# Editing a nanobody against a bacterial luciferase-like domain

A loop tryptophan was the landmark of this site on the target, a bacterial luciferase-like domain-containing protein. In the starting nanobody, side chains from CDR1, CDR3 and the framework gathered around its ring, while CDR2 lay along a charged helix.

Target sequence: MEQLGKTTRPIGIHSPGFVATTDAEAQETLWPHYQTMFGRLGRERGWLPTTKDRYLEEIHHGSLYVGSPETVAKKIATTMRDLKIQRFDMKYSTGPVPHQALLTCIQLYGEKVIPMVHELLKA

Starting binder: QVQLVESGGGLVQAGGSLRLSCAASGRTFSLLEMGWFRQAPGKERESVAAISSGGGYTHYADSVKGRFTISRDNSKNTVYLQMNSLKPEDTAVYYCAALSRINYDGDGPTFYWGQGTQVTVSS

In silico complex, binder last:
């Protein structure tokens, strides 16, 4: 069924990220698995090698949403506001992270990050 | 979906300068890592320069260090390559490239490429 006369499909993004109790824990937990996933892609496509410094820059200024619930929620809200995006989905299954760390990330994302983003976006 | 369009190529004498531009479509430019690649006839495509999404980290191939400068203007969705002290060995098709870790429709990182612009450096 076509939504005739509408351009209303929400513009959304899906971005890699990871949530832990603290920024440092999230960054350290994800780093080796990020390297495995994105390092290979860079090499296979002729892109520049992934380094720790570039990983951290992408967290602080780019497309990685990694940190505590507060840090991640603030970054998501800022991205959605600045880019006029209506949906954000986190891809927290980035690489072979330990199962318990992934479960904790999913719980923190659903229970803390999502509600914080909704509050930050209220007009 | 990101589309990239290069401009500014042409014929130039050795020792001269050119400035390449790459205009990007879409609202996620500020989240893209950007770069320039080149391919000479009969050779493999090679990395020339790259710049982080926030502009704080740049990288250059050894063969162009000190002569080429990559920059970006996020307000104009544009990345530039200033090429100085050009040599016949710089003759190639130059491609703008983007790495997106953010997909509108949900799957992993996507590389986008422009159509290329010819640079010819004569003696």

The structures and binding outcomes here were all computed, and none was measured. Numbering is sequential along each chain and follows no antibody scheme. Each variant was compared with its parent, the best design up to that point.

## 1. R27→E

In CDR1, R27 lay against the target's I11 and hydrogen-bonded to its K84 backbone. The R27→E variant was predicted to engage the target less strongly than the parent did. Glutamate only grazed target L83, which also lost contact with binder L31. A carboxylate cannot donate a hydrogen bond as arginine does, which probably contributed.

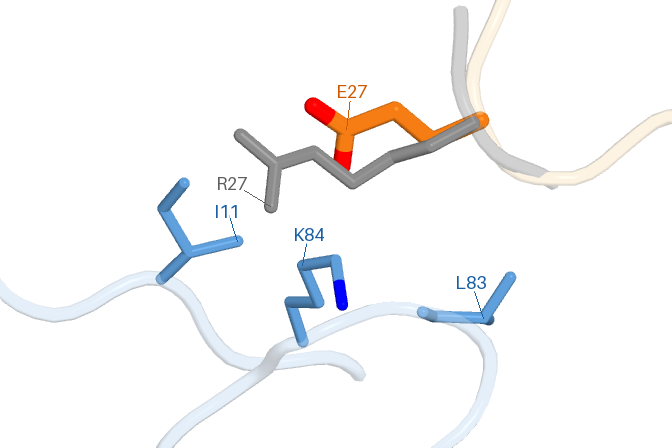
R27→E near target I11, L83 and K84, with the old side chain gray, the new one orange and target residues blue. The close-ups each come from a single predicted structure, whose polar contacts are dashed; the text counts only contacts that most of the models share.

## 2. P109→Y

P109, in CDR3, rested on F38 and L41 of a target helix. Variant P109→Y gave a predicted affinity gain and became the parent. Tyrosine kept both partners, and its larger ring plausibly covered this hydrophobic patch better. Elsewhere, the backbone of binder S53 gained a hydrogen bond to target E58.

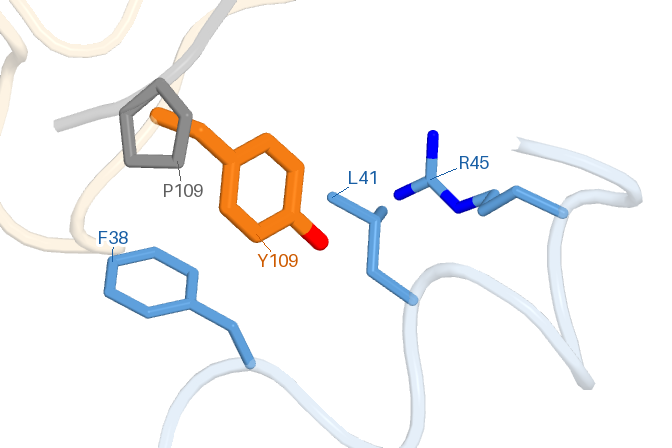
P109→Y beside target F38, L41 and R45.

## 3. H59→V

H59 of CDR2 touched the target's L48 and P49. The H59→V edit was computed to be affinity-neutral, and the parent stayed. Valine met the same residues, suggesting that nonpolar contact sufficed here without the imidazole.

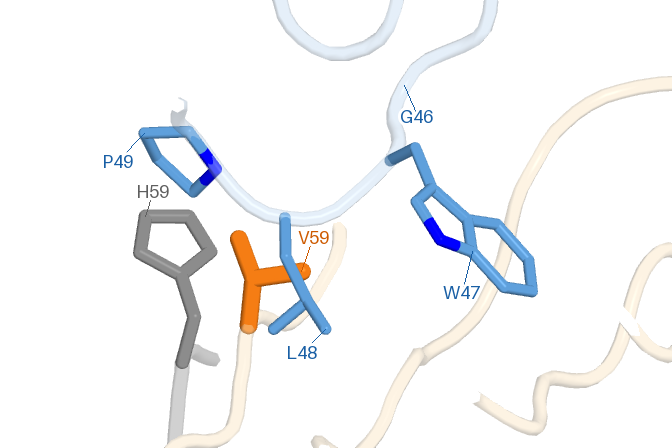
H59→V along the target loop from G46 to P49.

## 4. E33→F

E33 in CDR1 formed a salt bridge with target R54, hydrogen-bonded to the landmark W47, and touched the target's W47, L48 and like-charged E58. The E33→F variant was predicted to bind far less strongly than the parent. Phenylalanine lay against W47 and R54 but made neither polar interaction, the likely cost. Binder S47 also lost its hold on target G46.

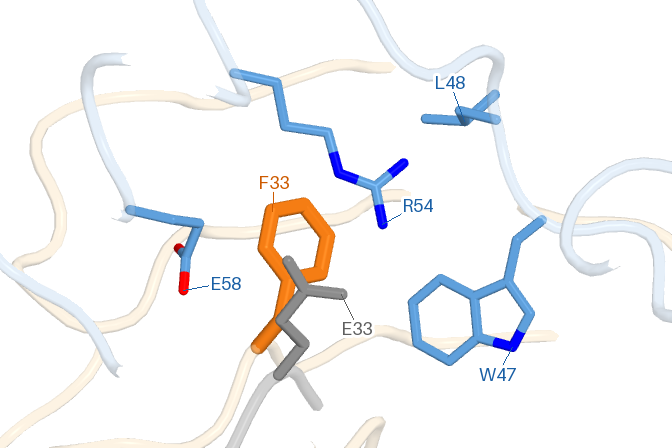
E33→F among target W47, L48, R54 and E58.

## 5. L31→R

L31 of CDR1 sat against target S63 and L83. Variant L31→R showed predicted parity with the parent and was not kept. Arginine left L83, lay along target G62 and S63, and hydrogen-bonded to the target's T79 and G62 backbone. These polar contacts may have offset the lost hydrophobic one.

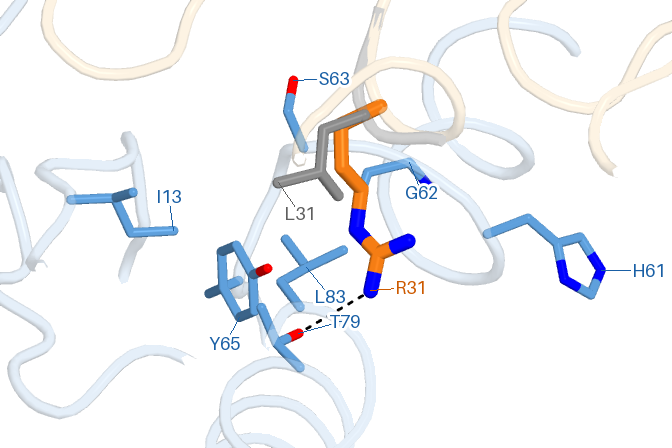
L31→R near target G62, S63, T79 and L83.

## 6. E33→L

Leucine replaced the CDR1 glutamate that bonded to target R54 and W47. The edit was modelled as affinity-reducing. L33 touched only W47; meanwhile binder R101 lost its hydrogen bond to target Y34, and binder Y109 came off target F38. Roughly matching glutamate's size apparently did not make up for its charge.

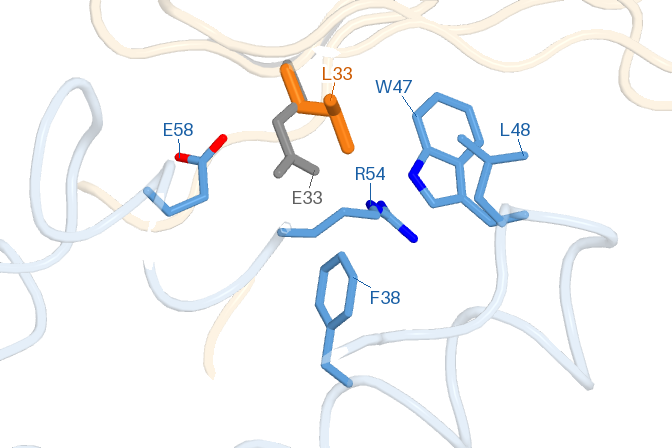
E33→L with target F38, W47, R54 and E58.

## 7. E33→V

The same glutamate, paired with target R54, became a short, branched valine. The E33→V variant was expected to engage the target much less strongly than the parent did. Only its contact with target W47 remained. All three hydrophobic replacements had kept that contact while losing the salt bridge and hydrogen bond, which pointed to a need for polar chemistry.

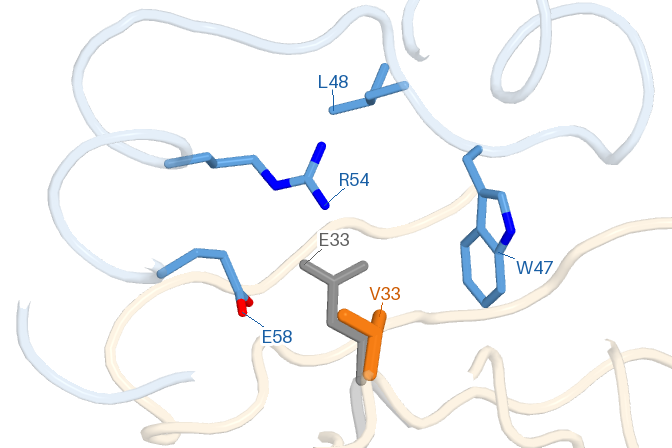
E33→V beside target W47, L48, R54 and E58.

## 8. S52→D

S52 in CDR2 hydrogen-bonded to target E57. Variant S52→D came out about level in predicted affinity, leaving the parent in place. Aspartate sat near the target's acidic E57 and E58, and the backbone bonds from binder G56 and S53 to that pair disappeared. The contacts did not explain why this was tolerated.

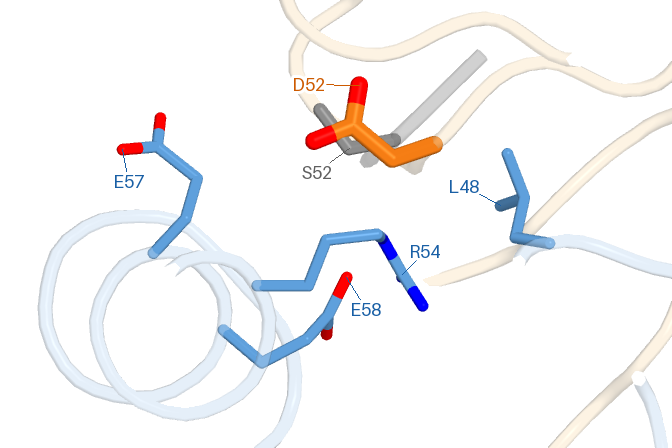
S52→D facing target R54, E57 and E58.

## 9. L31→V

This edit shortened the CDR1 leucine that spanned target S63 and L83. The prediction classed L31→V as affinity-reducing. Valine reached only target G62. Since arginine had been tolerated, reach probably mattered more here than hydrophobicity.

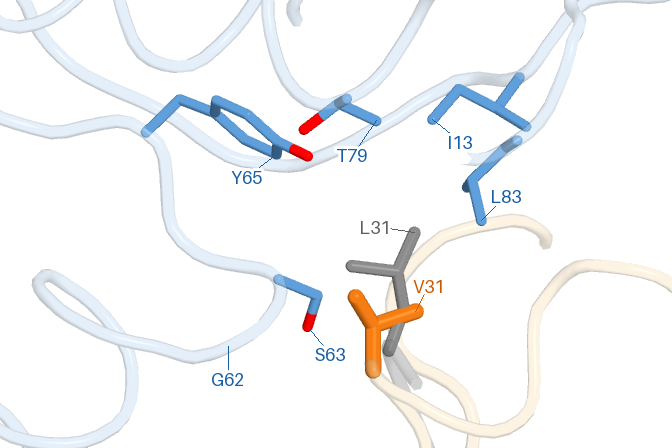
L31→V near target G62, S63 and L83.

## 10. G35→Y

G35, at the end of CDR1, made only glancing contact with target W47. The G35→Y variant was predicted to bind far more weakly than the parent. Tyrosine reached target L48, but binder E33 lost its contacts with W47, and binder S47 its hydrogen bond to target G46. The bulky ring likely crowded the target loop out of its seat.

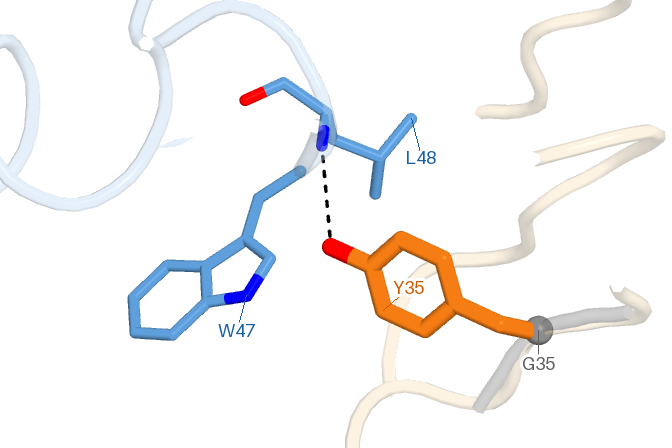
G35→Y beside target W47 and L48.

## 11. N103→Y

N103 in CDR3 hydrogen-bonded to the backbone of target H14 through both its main chain and its side chain. Variant N103→Y gave about the parent's predicted affinity and was set aside. Tyrosine lost those bonds and merely brushed target G12 and I13, so the contacts offered no clear reason for the tie.

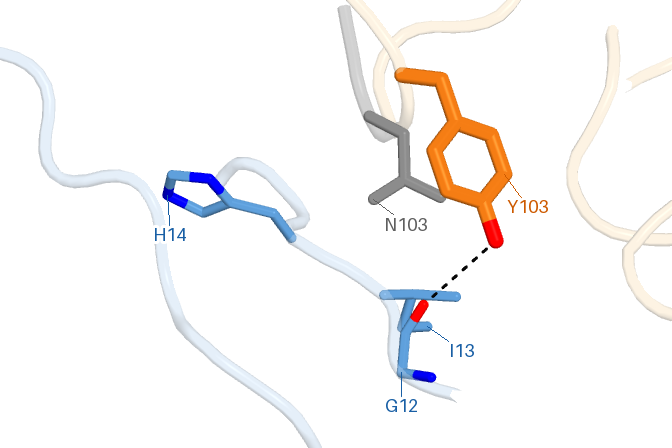
N103→Y along target G12, I13 and H14.

## 12. G35→T

Threonine replaced the CDR1 glycine at the edge of target W47. The edit was computed as affinity-neutral and was not carried forward. T35 settled against W47, while binder E33 lost its packing and hydrogen bond there. A small side chain could apparently trade one contact for another where tyrosine could not.

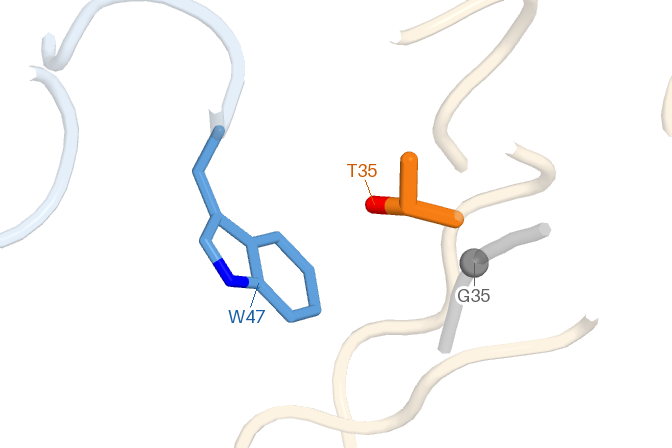
G35→T next to target W47.

## 13. G108→E

G108 of CDR3 skimmed target M37 and F38. The G108→E variant was modelled to engage the target less strongly than the parent did. Glutamate leaned on M37, but binder Y104 stopped packing against target K91, and binder L31 left target S63 and L83. Binder R27 and T28 gained contact with L83, suggesting that a charged side chain on the nonpolar patch had shifted the pose.

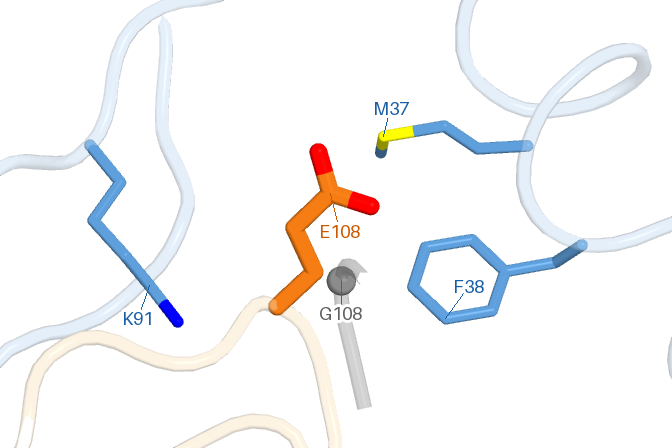
G108→E with target M37, F38 and K91.

## 14. R27→I

In this parent, R27 of CDR1 hydrogen-bonded to the backbone of target L83. Variant R27→I brought a predicted affinity loss. Isoleucine found no lasting partner, and binder L31 again came away from L83. As with glutamate, the likely problem was the absence of a long hydrogen-bond donor.

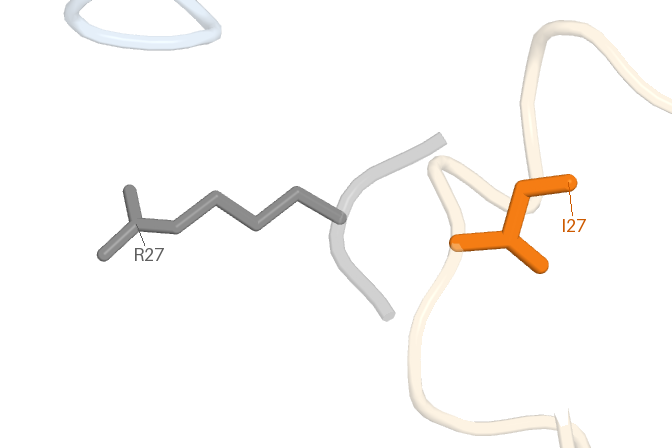
R27→I, with the old binder laid onto the new pose and no target residue close enough to draw.

## 15. F111→I

F111 in CDR3 lay against target L41, R45 and W47. The F111→I edit was predicted to be affinity-enhancing, and it joined Y109 in the new parent. Isoleucine touched only W47. Binder E33 moved its hydrogen bond from W47 to the target's L48 backbone and drew away from target E58. The smaller side chain may have let the loop settle more comfortably.

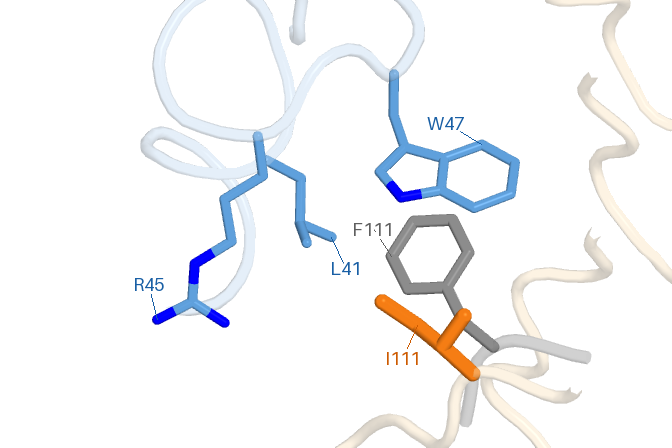
F111→I among target L41, R45 and W47.

## 16. S52→R

Arginine replaced the CDR2 serine bonded to target E57. The S52→R variant was expected to bind far less strongly than the parent. R52 pressed against target R54 and E57, bringing two positive charges together without forming a salt bridge. Repulsion and bulk probably both counted.

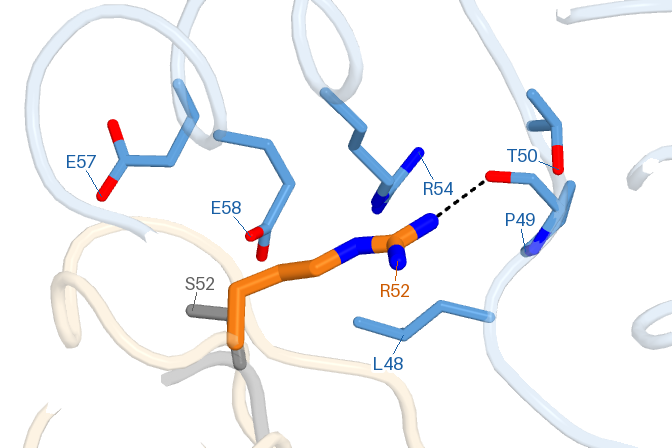
S52→R near target L48, R54, E57 and E58.

## 17. S52→G

This edit removed the same serine's side chain, along with its bond to target E57. Variant S52→G produced a predicted affinity gain and became the parent. Glycine scarcely met target E57 and E58. Binder E33 shifted from the target's W47 and L48 toward E58, and binder R27 regained its bond to the target's L83 backbone. Given the aspartate and arginine results, room or flexibility in CDR2 seemed to matter more than a side-chain bond.

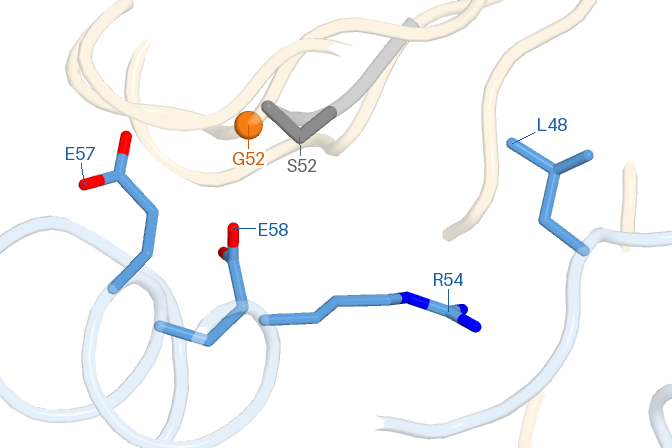
S52→G facing target R54, E57 and E58.

## 18. Y57→H

Y57 of CDR2 lay across the target's helical D53, R54 and E57. The Y57→H edit was computed to be strongly affinity-reducing. Histidine kept those partners and added a hydrogen bond to E57, but the bonds from binder R27 to target L83 and from the binder's S53 backbone to target E58 were lost. Tyrosine's broader ring may have steadied the pose.

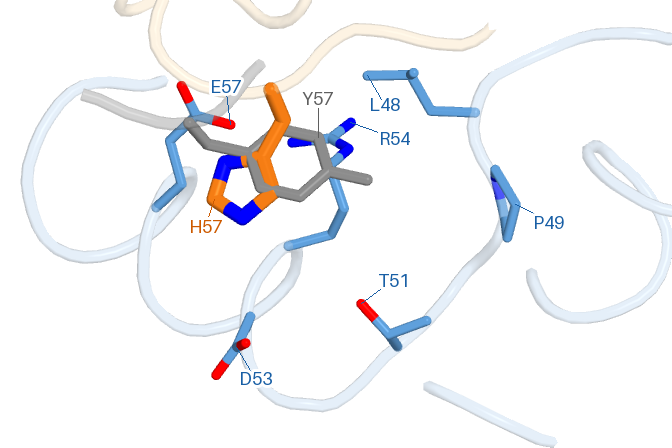
Y57→H against target D53, R54 and E57.

## The final design and what the target wants

The best design carried P109→Y, F111→I and S52→G, and its predicted binding was far better than that of the starting nanobody.

Final binder: QVQLVESGGGLVQAGGSLRLSCAASGRTFSLLEMGWFRQAPGKERESVAAIGSGGGYTHYADSVKGRFTISRDNSKNTVYLQMNSLKPEDTAVYYCAALSRINYDGDGYTIYWGQGTQVTVSS

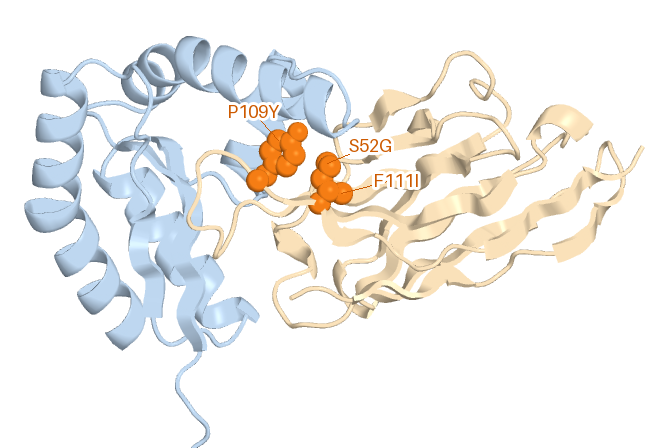
The final complex, with the target pale blue, the binder pale orange and the side chains that differ from the start as orange spheres.

In this confidently modelled interface, binder Y109 covered target F38, L41 and R45 and hydrogen-bonded to the backbone of that helix. Binder F37, A97, L99 and I111 surrounded target W47, and the backbone of binder G54 to G56 bonded to target E57. Binder R101, never edited, reached the target's P16, Y34, F38 and L64.

On the binder, the predictions favored tyrosine over proline at 109 and over histidine at 57, a compact hydrophobe at 111, and glycine at 52. They also favored keeping glutamate at 33 opposite target R54, arginine at 27 to reach the target backbone, and a side chain at least as long as leucine at 31. Positions 59 and 103 each tolerated the one replacement tried. The predictions argued against hydrophobic residues at 33, a large ring at 35, arginine at 52 and glutamate at 108.